Researcher: The site on this Streptomyces phosphopantetheine-binding protein mixes exposed hydrophobic side chains with acidic ones, so a binder must cover greasy surface without stranding charges away from water.

The target is: MERQDFYRTFSGILRTIRAPREFPDPAPDDNLWDLGHLDSFAMVELLIHLEELTGQEITLTADSLRNFHTMERIYDSYFAKEAA

The starting nanobody is: QVQLVESGGGLVQAGGSLRLSCAASGNIYSIRVMGWYRQTPGSQRELVATIRYDDTNYAGNTNYVDSVKGRFTISGDNAKNTVYLQMSSLKPEDTAVYYCNLFQFSEVDEEMGLYWGQGTQVTVSS

Here is the predicted structure of the unmutated complex.
């Protein structure tokens, strides 16, 4: 999945989860938790949507919380080209 | 690592009540969200209700889907790592498999986990 397509799709998912709250698209390096787009309630909904988007289970690892700070970290962890 | 056991589902007439229970066992963190989702055949799981546990205030952090507000109440027993869903004024539209879930994280260890129960059937007859 291309990076810019992911950022657009992810912003749409956030709007679905946070509806009817309105907000501008976050920048790739905006901290989603500091902006209030993600919290412990929103994470369950987000993971459900991301697994549907990838068609496979999102594997949570020791560093997973850090990987969910920004859109670019989420993309690099789960949606970029095949990792080693 | 974490197991969730739901109970309390079954068949009930419209207007009736049921109480669902979900007990969590295993490595349970102090900061976690538990709750219920429901699913009918051919649809995605839908949020029903969630409750957040933390070190400060557990009972003040609930969330409900609009369609169940005023009819369903989520509550918890932190000492037993158990949440309850009191369902009242049940409608045929509430018929679904109800899944308990638990999402938890540790900022110190930077770890997250999402766990689901096997589901319990709720059937509301007209």

How do they meet?

Modeller: Every structure and outcome here is a computed prediction, not a laboratory measurement. Numbering is sequential along each chain, with no antibody scheme. The binder's Val33, Thr50 and Arg52 surround target Phe41, and framework Tyr37 hydrogen-bonds to target Glu45. From CDR3, Phe103, Met112 and Leu114 cover a patch that includes target Met43, Val44, Leu47 and Leu65.

Researcher: What comes of changing asparagine 101 to histidine and aspartate 109 to tyrosine, both in CDR3?

Modeller: The pair performs about the same in silico, so the starting nanobody remains the working design. His101 rests against target Val44, which asparagine only grazed, while position 109 still has no stable partner. Elsewhere, binder Phe105 gains target Trp33, but contacts with target Phe41 and Ala62 are lost.

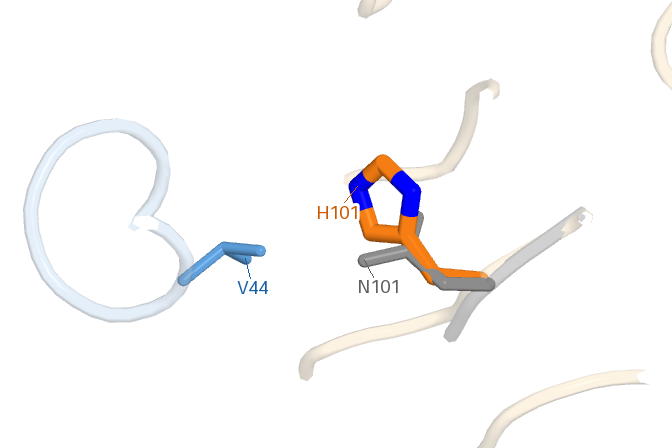
Asparagine 101 to histidine beside target Val44, with the old side chain gray, the new orange and the target blue. In every panel, a dashed line is a polar contact in that particular model; the discussion ignores those that don't recur across predictions.

Researcher: And glycine 113 to alanine with leucine 114 to histidine?

Modeller: That variant underperforms in silico. Binder Leu114 lay against target Val44 and Leu47, and Gly113 skimmed target Leu60. The variant cannot be placed reliably. A polar ring may suit this greasy patch poorly, but either substitution could be responsible.

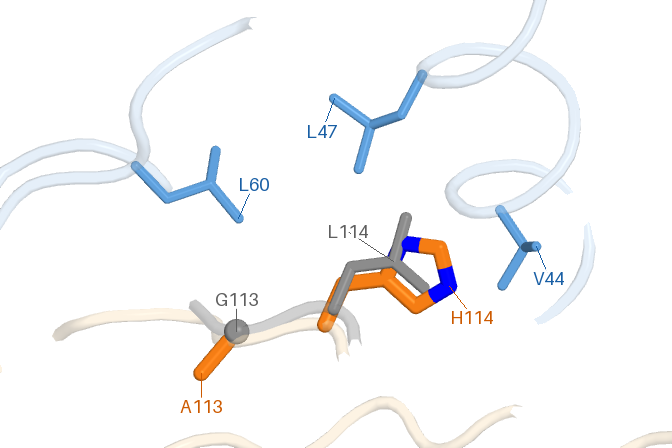
Glycine 113 to alanine and leucine 114 to histidine, overlaid on the earlier pose near target Val44, Leu47 and Leu60.

Researcher: What about aspartate 109 to tryptophan?

Modeller: It is predicted to diminish binding. The aspartate had no lasting contact and the variant has no dependable pose, so contacts leave this unexplained.

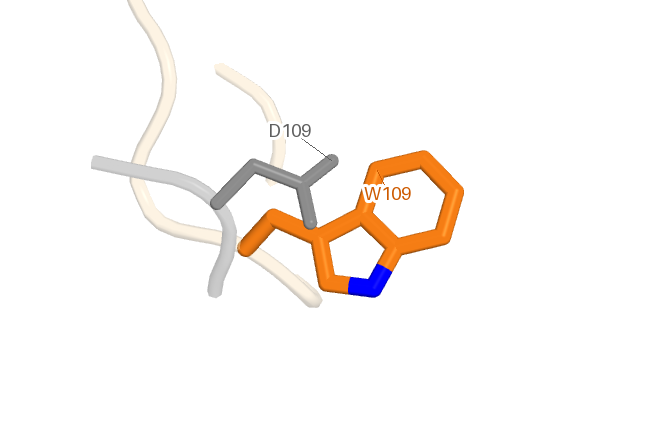
Aspartate 109 to tryptophan, with no target residue near enough to draw.

Researcher: How about arginine 32 to methionine in CDR1, with threonine 50 to tyrosine in CDR2?

Modeller: Together they are predicted to boost binding greatly, and both enter the working design. Met32 meets target Ser40, where arginine had no stable contact. Tyr50 keeps threonine's partner, target Phe41, plausibly offering that ring a broader aromatic surface. The binder's Leu47 also reaches Phe41, and its Arg52 reaches target Asp39, though a few other contacts lapse. Neither substitution can be credited alone.

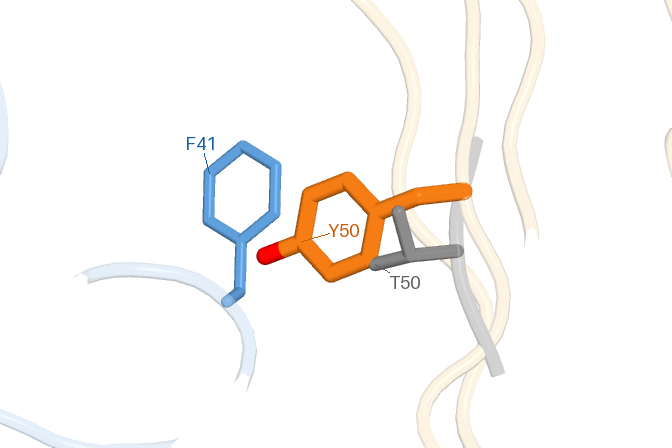
Threonine 50 to tyrosine beside target Phe41.

Researcher: What does phenylalanine 103 to leucine do in CDR3?

Modeller: It underperforms the new working design by a wide margin in silico. Phenylalanine touched target Ser40, Met43 and Val44, whereas leucine misses Met43. The smaller side chain probably underfills the space.

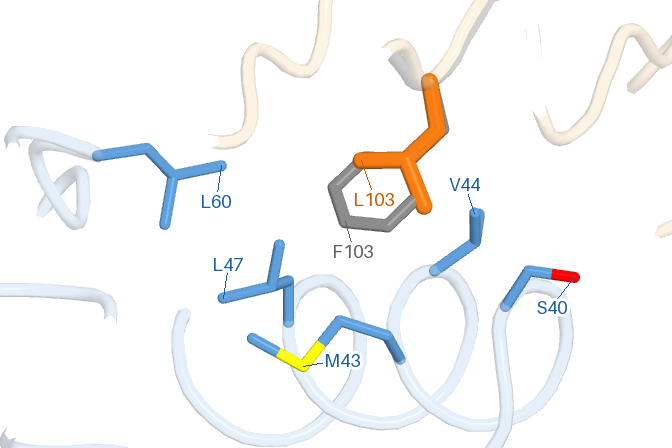
Phenylalanine 103 to leucine near target Ser40, Met43 and Val44.

Researcher: And arginine 52 to asparagine in CDR2?

Modeller: Predicted binding hardly moves, and the arginine stays. It forms a salt bridge with target Asp39, hydrogen-bonds to Ser40 and leans on Phe41, while asparagine merely brushes the latter two. Those polar bonds may do little more than repay the cost of shedding water.

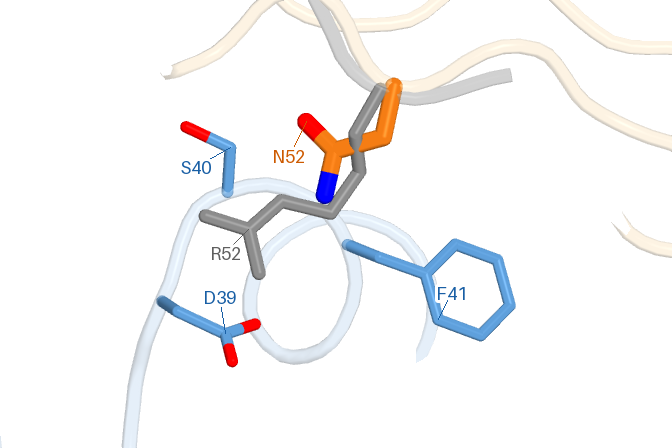
Arginine 52 to asparagine near target Asp39, Ser40 and Phe41.

Researcher: Suppose phenylalanine 103 to leucine comes with glutamate 110 to aspartate?

Modeller: This trial is predicted to diminish binding sharply. Binder Asp110 settles against target Ala62, which glutamate only skimmed, but Leu103 retains just target Val44. Given its result alone, the leucine is the likelier cause.

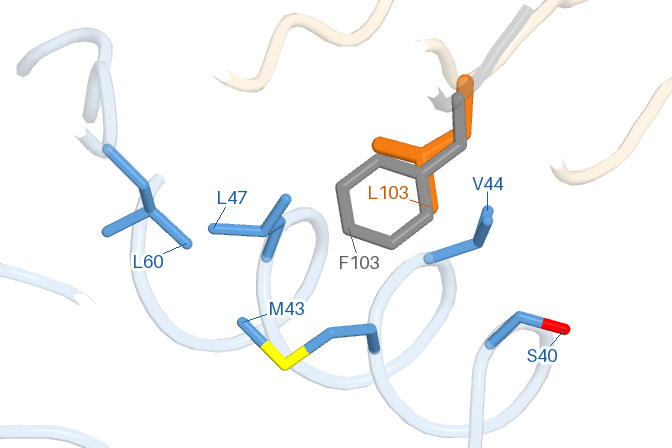
Phenylalanine 103 to leucine amid target Ser40, Met43 and Val44.

Researcher: What about leucine 114 to histidine by itself?

Modeller: In silico it underperforms severely. Leucine's contacts with target Val44 and Leu47 give way to an uncertain pose, suggesting that those nonpolar side chains accommodate histidine poorly.

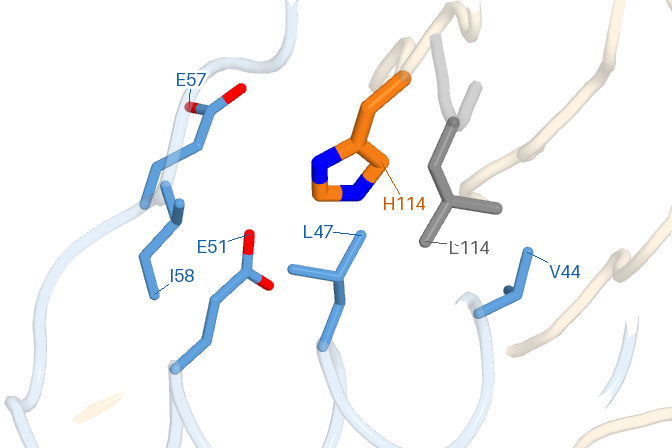
Leucine 114 to histidine near target Val44, Leu47 and Glu51.

Researcher: And glutamate 110 to histidine?

Modeller: This outperforms the working design in silico and is carried forward. Glutamate only grazed the target from Thr61 to Ser64. His110 forms backbone-to-backbone hydrogen bonds with target Asp63, Ser64 and Leu65, and binder Asp109 adds another with Asp63. The side chain's role is probably indirect: removing a negative charge near Asp63 may let the backbones approach.

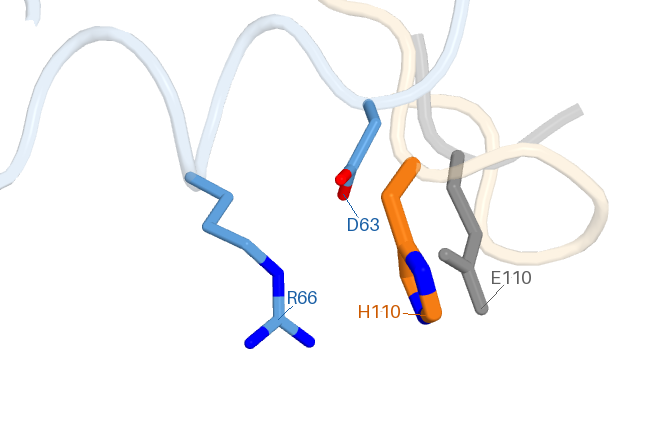
Glutamate 110 to histidine near target Asp63 and Arg66.

Researcher: What follows from aspartate 109 to tryptophan with leucine 114 to phenylalanine?

Modeller: They are predicted to diminish binding greatly. Trp109 loses aspartate's contact with target Ala62 and its backbone bond to Asp63. Phe114 touches target Leu60 as well as Val44 and Leu47, so reaching more residues need not mean a better design. This trial cannot separate the two effects.

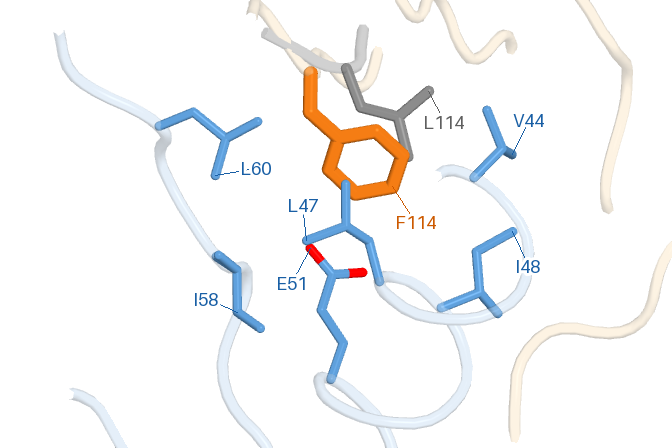
Leucine 114 to phenylalanine near target Val44, Leu47 and Leu60.

Researcher: And aspartate 109 to tryptophan alone, now beside His110?

Modeller: It underperforms in silico, though less than the pair. Tryptophan scarcely reaches target Ala62 and loses the backbone bond to Asp63. A new hydrogen bond from binder Glu111 to the Ala62 backbone apparently fails to compensate.

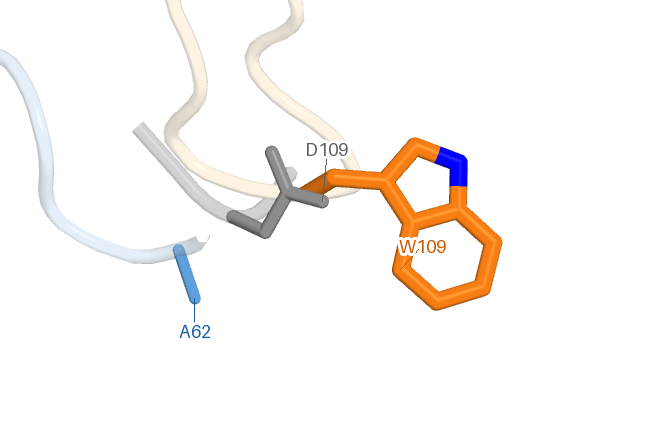
Aspartate 109 to tryptophan beside target Ala62.

Researcher: How do tyrosine 50 to arginine and aspartate 109 to proline fare?

Modeller: They underperform heavily in silico. Arg50 still touches target Phe41 and adds a salt bridge to Glu45, but the binder's Leu47 leaves Phe41. Pro109 has no stable contact, and binder His110 loses its bond to target Ser64. Losing the aromatic ring, constraining the loop with proline, or both could be responsible.

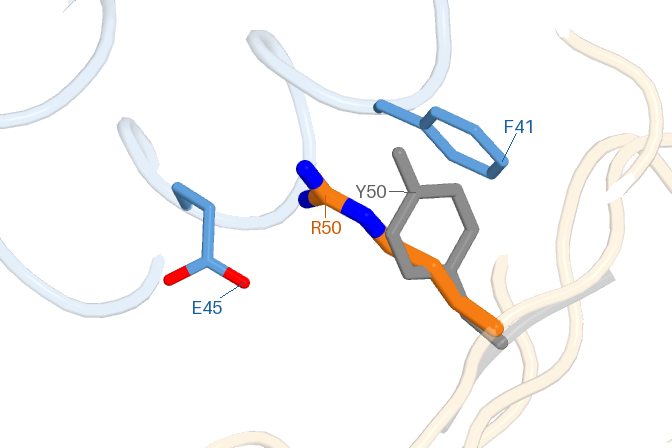
Tyrosine 50 to arginine near target Phe41 and Glu45.

Researcher: What does leucine 114 to phenylalanine do alone?

Modeller: It is predicted to diminish binding steeply. Leucine fitted against target Val44 and Leu47, whereas this variant finds no reliable pose. Since phenylalanine is also hydrophobic, size and shape seem to matter here.

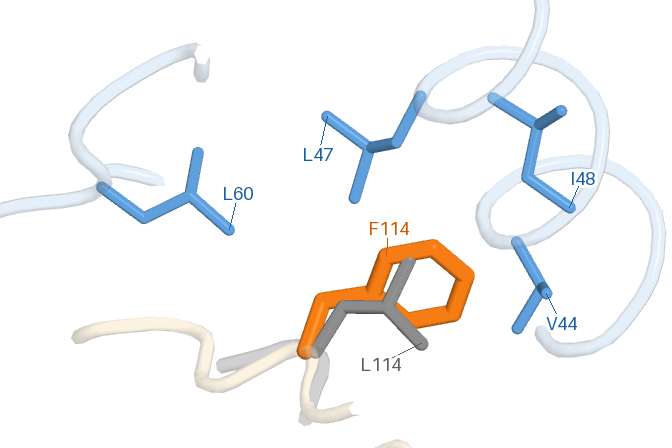
Leucine 114 to phenylalanine, overlaid on the earlier pose near target Val44, Leu47, Ile48 and Leu60.

Researcher: And aspartate 54 to asparagine in CDR2, with histidine 110 to phenylalanine?

Modeller: The combination underperforms in silico. Asn54 drops aspartate's hydrogen bond to target Ser40. Phe110 lies against target Asp63, Leu65 and Arg66 and keeps the backbone bonds to Ser64 and Leu65, but neither it nor binder Asp109 now bonds to Asp63. Either substitution may account for the decline.

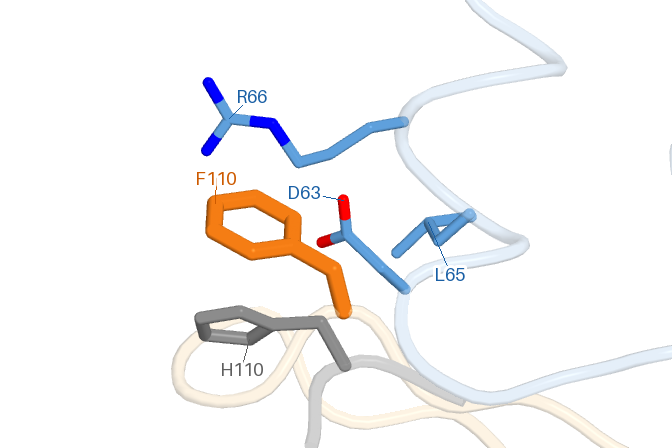
Histidine 110 to phenylalanine near target Asp63, Leu65 and Arg66.

Researcher: What of phenylalanine 103 to leucine with His110 present?

Modeller: Again it underperforms by far in silico. The ring rested on target Met43 and Val44, and without it the binder cannot be placed with confidence. The added backbone bonds apparently cannot replace that packing.

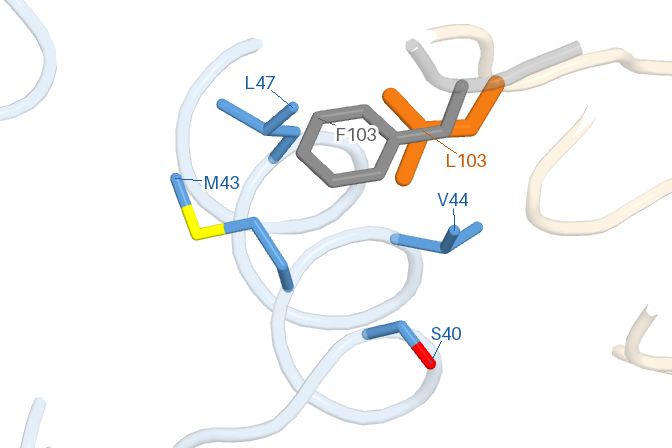
Phenylalanine 103 to leucine near target Met43, Val44 and Leu47.

Researcher: And arginine 52 to glutamate?

Modeller: It comes out roughly level in silico and is not kept. The salt bridge to target Asp39 becomes a meeting of like charges, and binder Asp54 loses its bond to target Ser40. The contacts don't explain this tolerance, though it echoes the asparagine result.

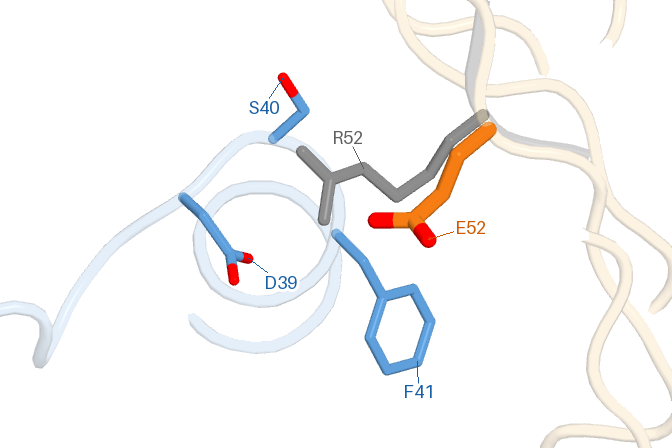
Arginine 52 to glutamate near target Asp39, Ser40 and Phe41.

Researcher: How does aspartate 109 to tyrosine fare on this working design?

Modeller: It is predicted to diminish binding. Tyrosine only brushes target Ala62, and the backbone bonds to target Asp63 and Ser64 disappear. It was tolerated alongside His101 earlier, perhaps because that backbone pairing had not yet formed.

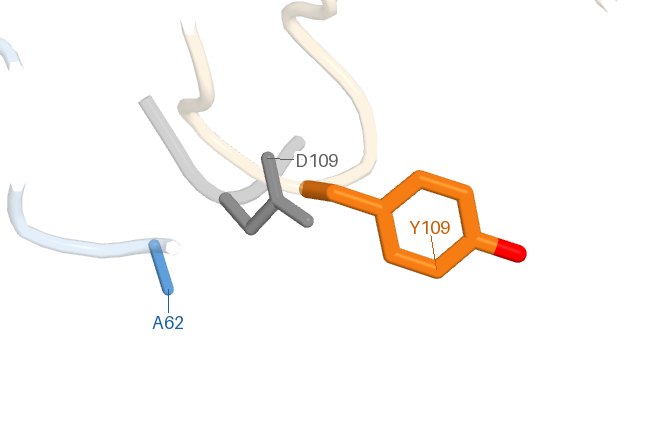
Aspartate 109 to tyrosine beside target Ala62.

Researcher: And glutamate 111 to leucine with leucine 114 to glycine?

Modeller: In silico, that pair underperforms drastically. Glu111 lay against target Thr61 and Ala62, and Leu114 against target Val44 and Leu47, but the variant has no trustworthy pose. Glycine probably leaves the hydrophobic patch uncovered, although its effect is not isolated.

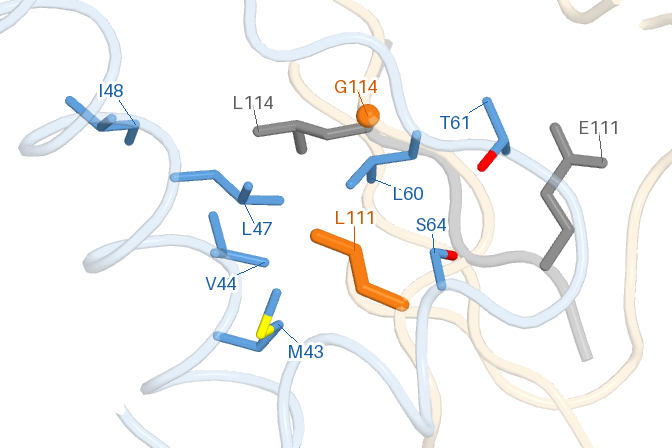
Glutamate 111 to leucine and leucine 114 to glycine, overlaid on the earlier pose near target Val44, Leu47 and Thr61.

Researcher: Which design comes out best overall?

Modeller: The one combining arginine 32 to methionine, threonine 50 to tyrosine and glutamate 110 to histidine. It far outperforms the start in silico, with moderate confidence in its predicted interface.

Its sequence is: QVQLVESGGGLVQAGGSLRLSCAASGNIYSIMVMGWYRQTPGSQRELVAYIRYDDTNYAGNTNYVDSVKGRFTISGDNAKNTVYLQMSSLKPEDTAVYYCNLFQFSEVDHEMGLYWGQGTQVTVSS

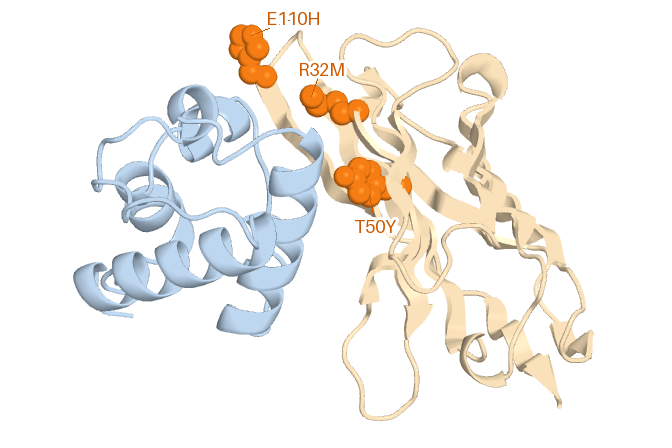
The final complex, with the target pale blue, the binder pale orange and the substituted side chains as orange spheres.

Researcher: So what does this target want from a binder?

Modeller: The predictions favor closely fitted hydrophobic cover for target Met43, Val44 and Leu47, with phenylalanine at binder position 103 and leucine at 114. Around target Ser40 and Phe41, they favor Met32 and Tyr50, judged only as a pair. They also favor CDR3 pairing its backbone with target Asp63 to Leu65, with histidine at 110 and a small aspartate at 109. Binder Tyr37, Met112 and Trp116 contact the target too, but go untested, while position 52 tolerates even charge reversal.

The predictions argue against shrinking 103 to leucine, putting a polar or bulkier ring at 114, placing large aromatics at 109 once the backbones pair, and leaving glutamate at 110 beside the target's Asp63.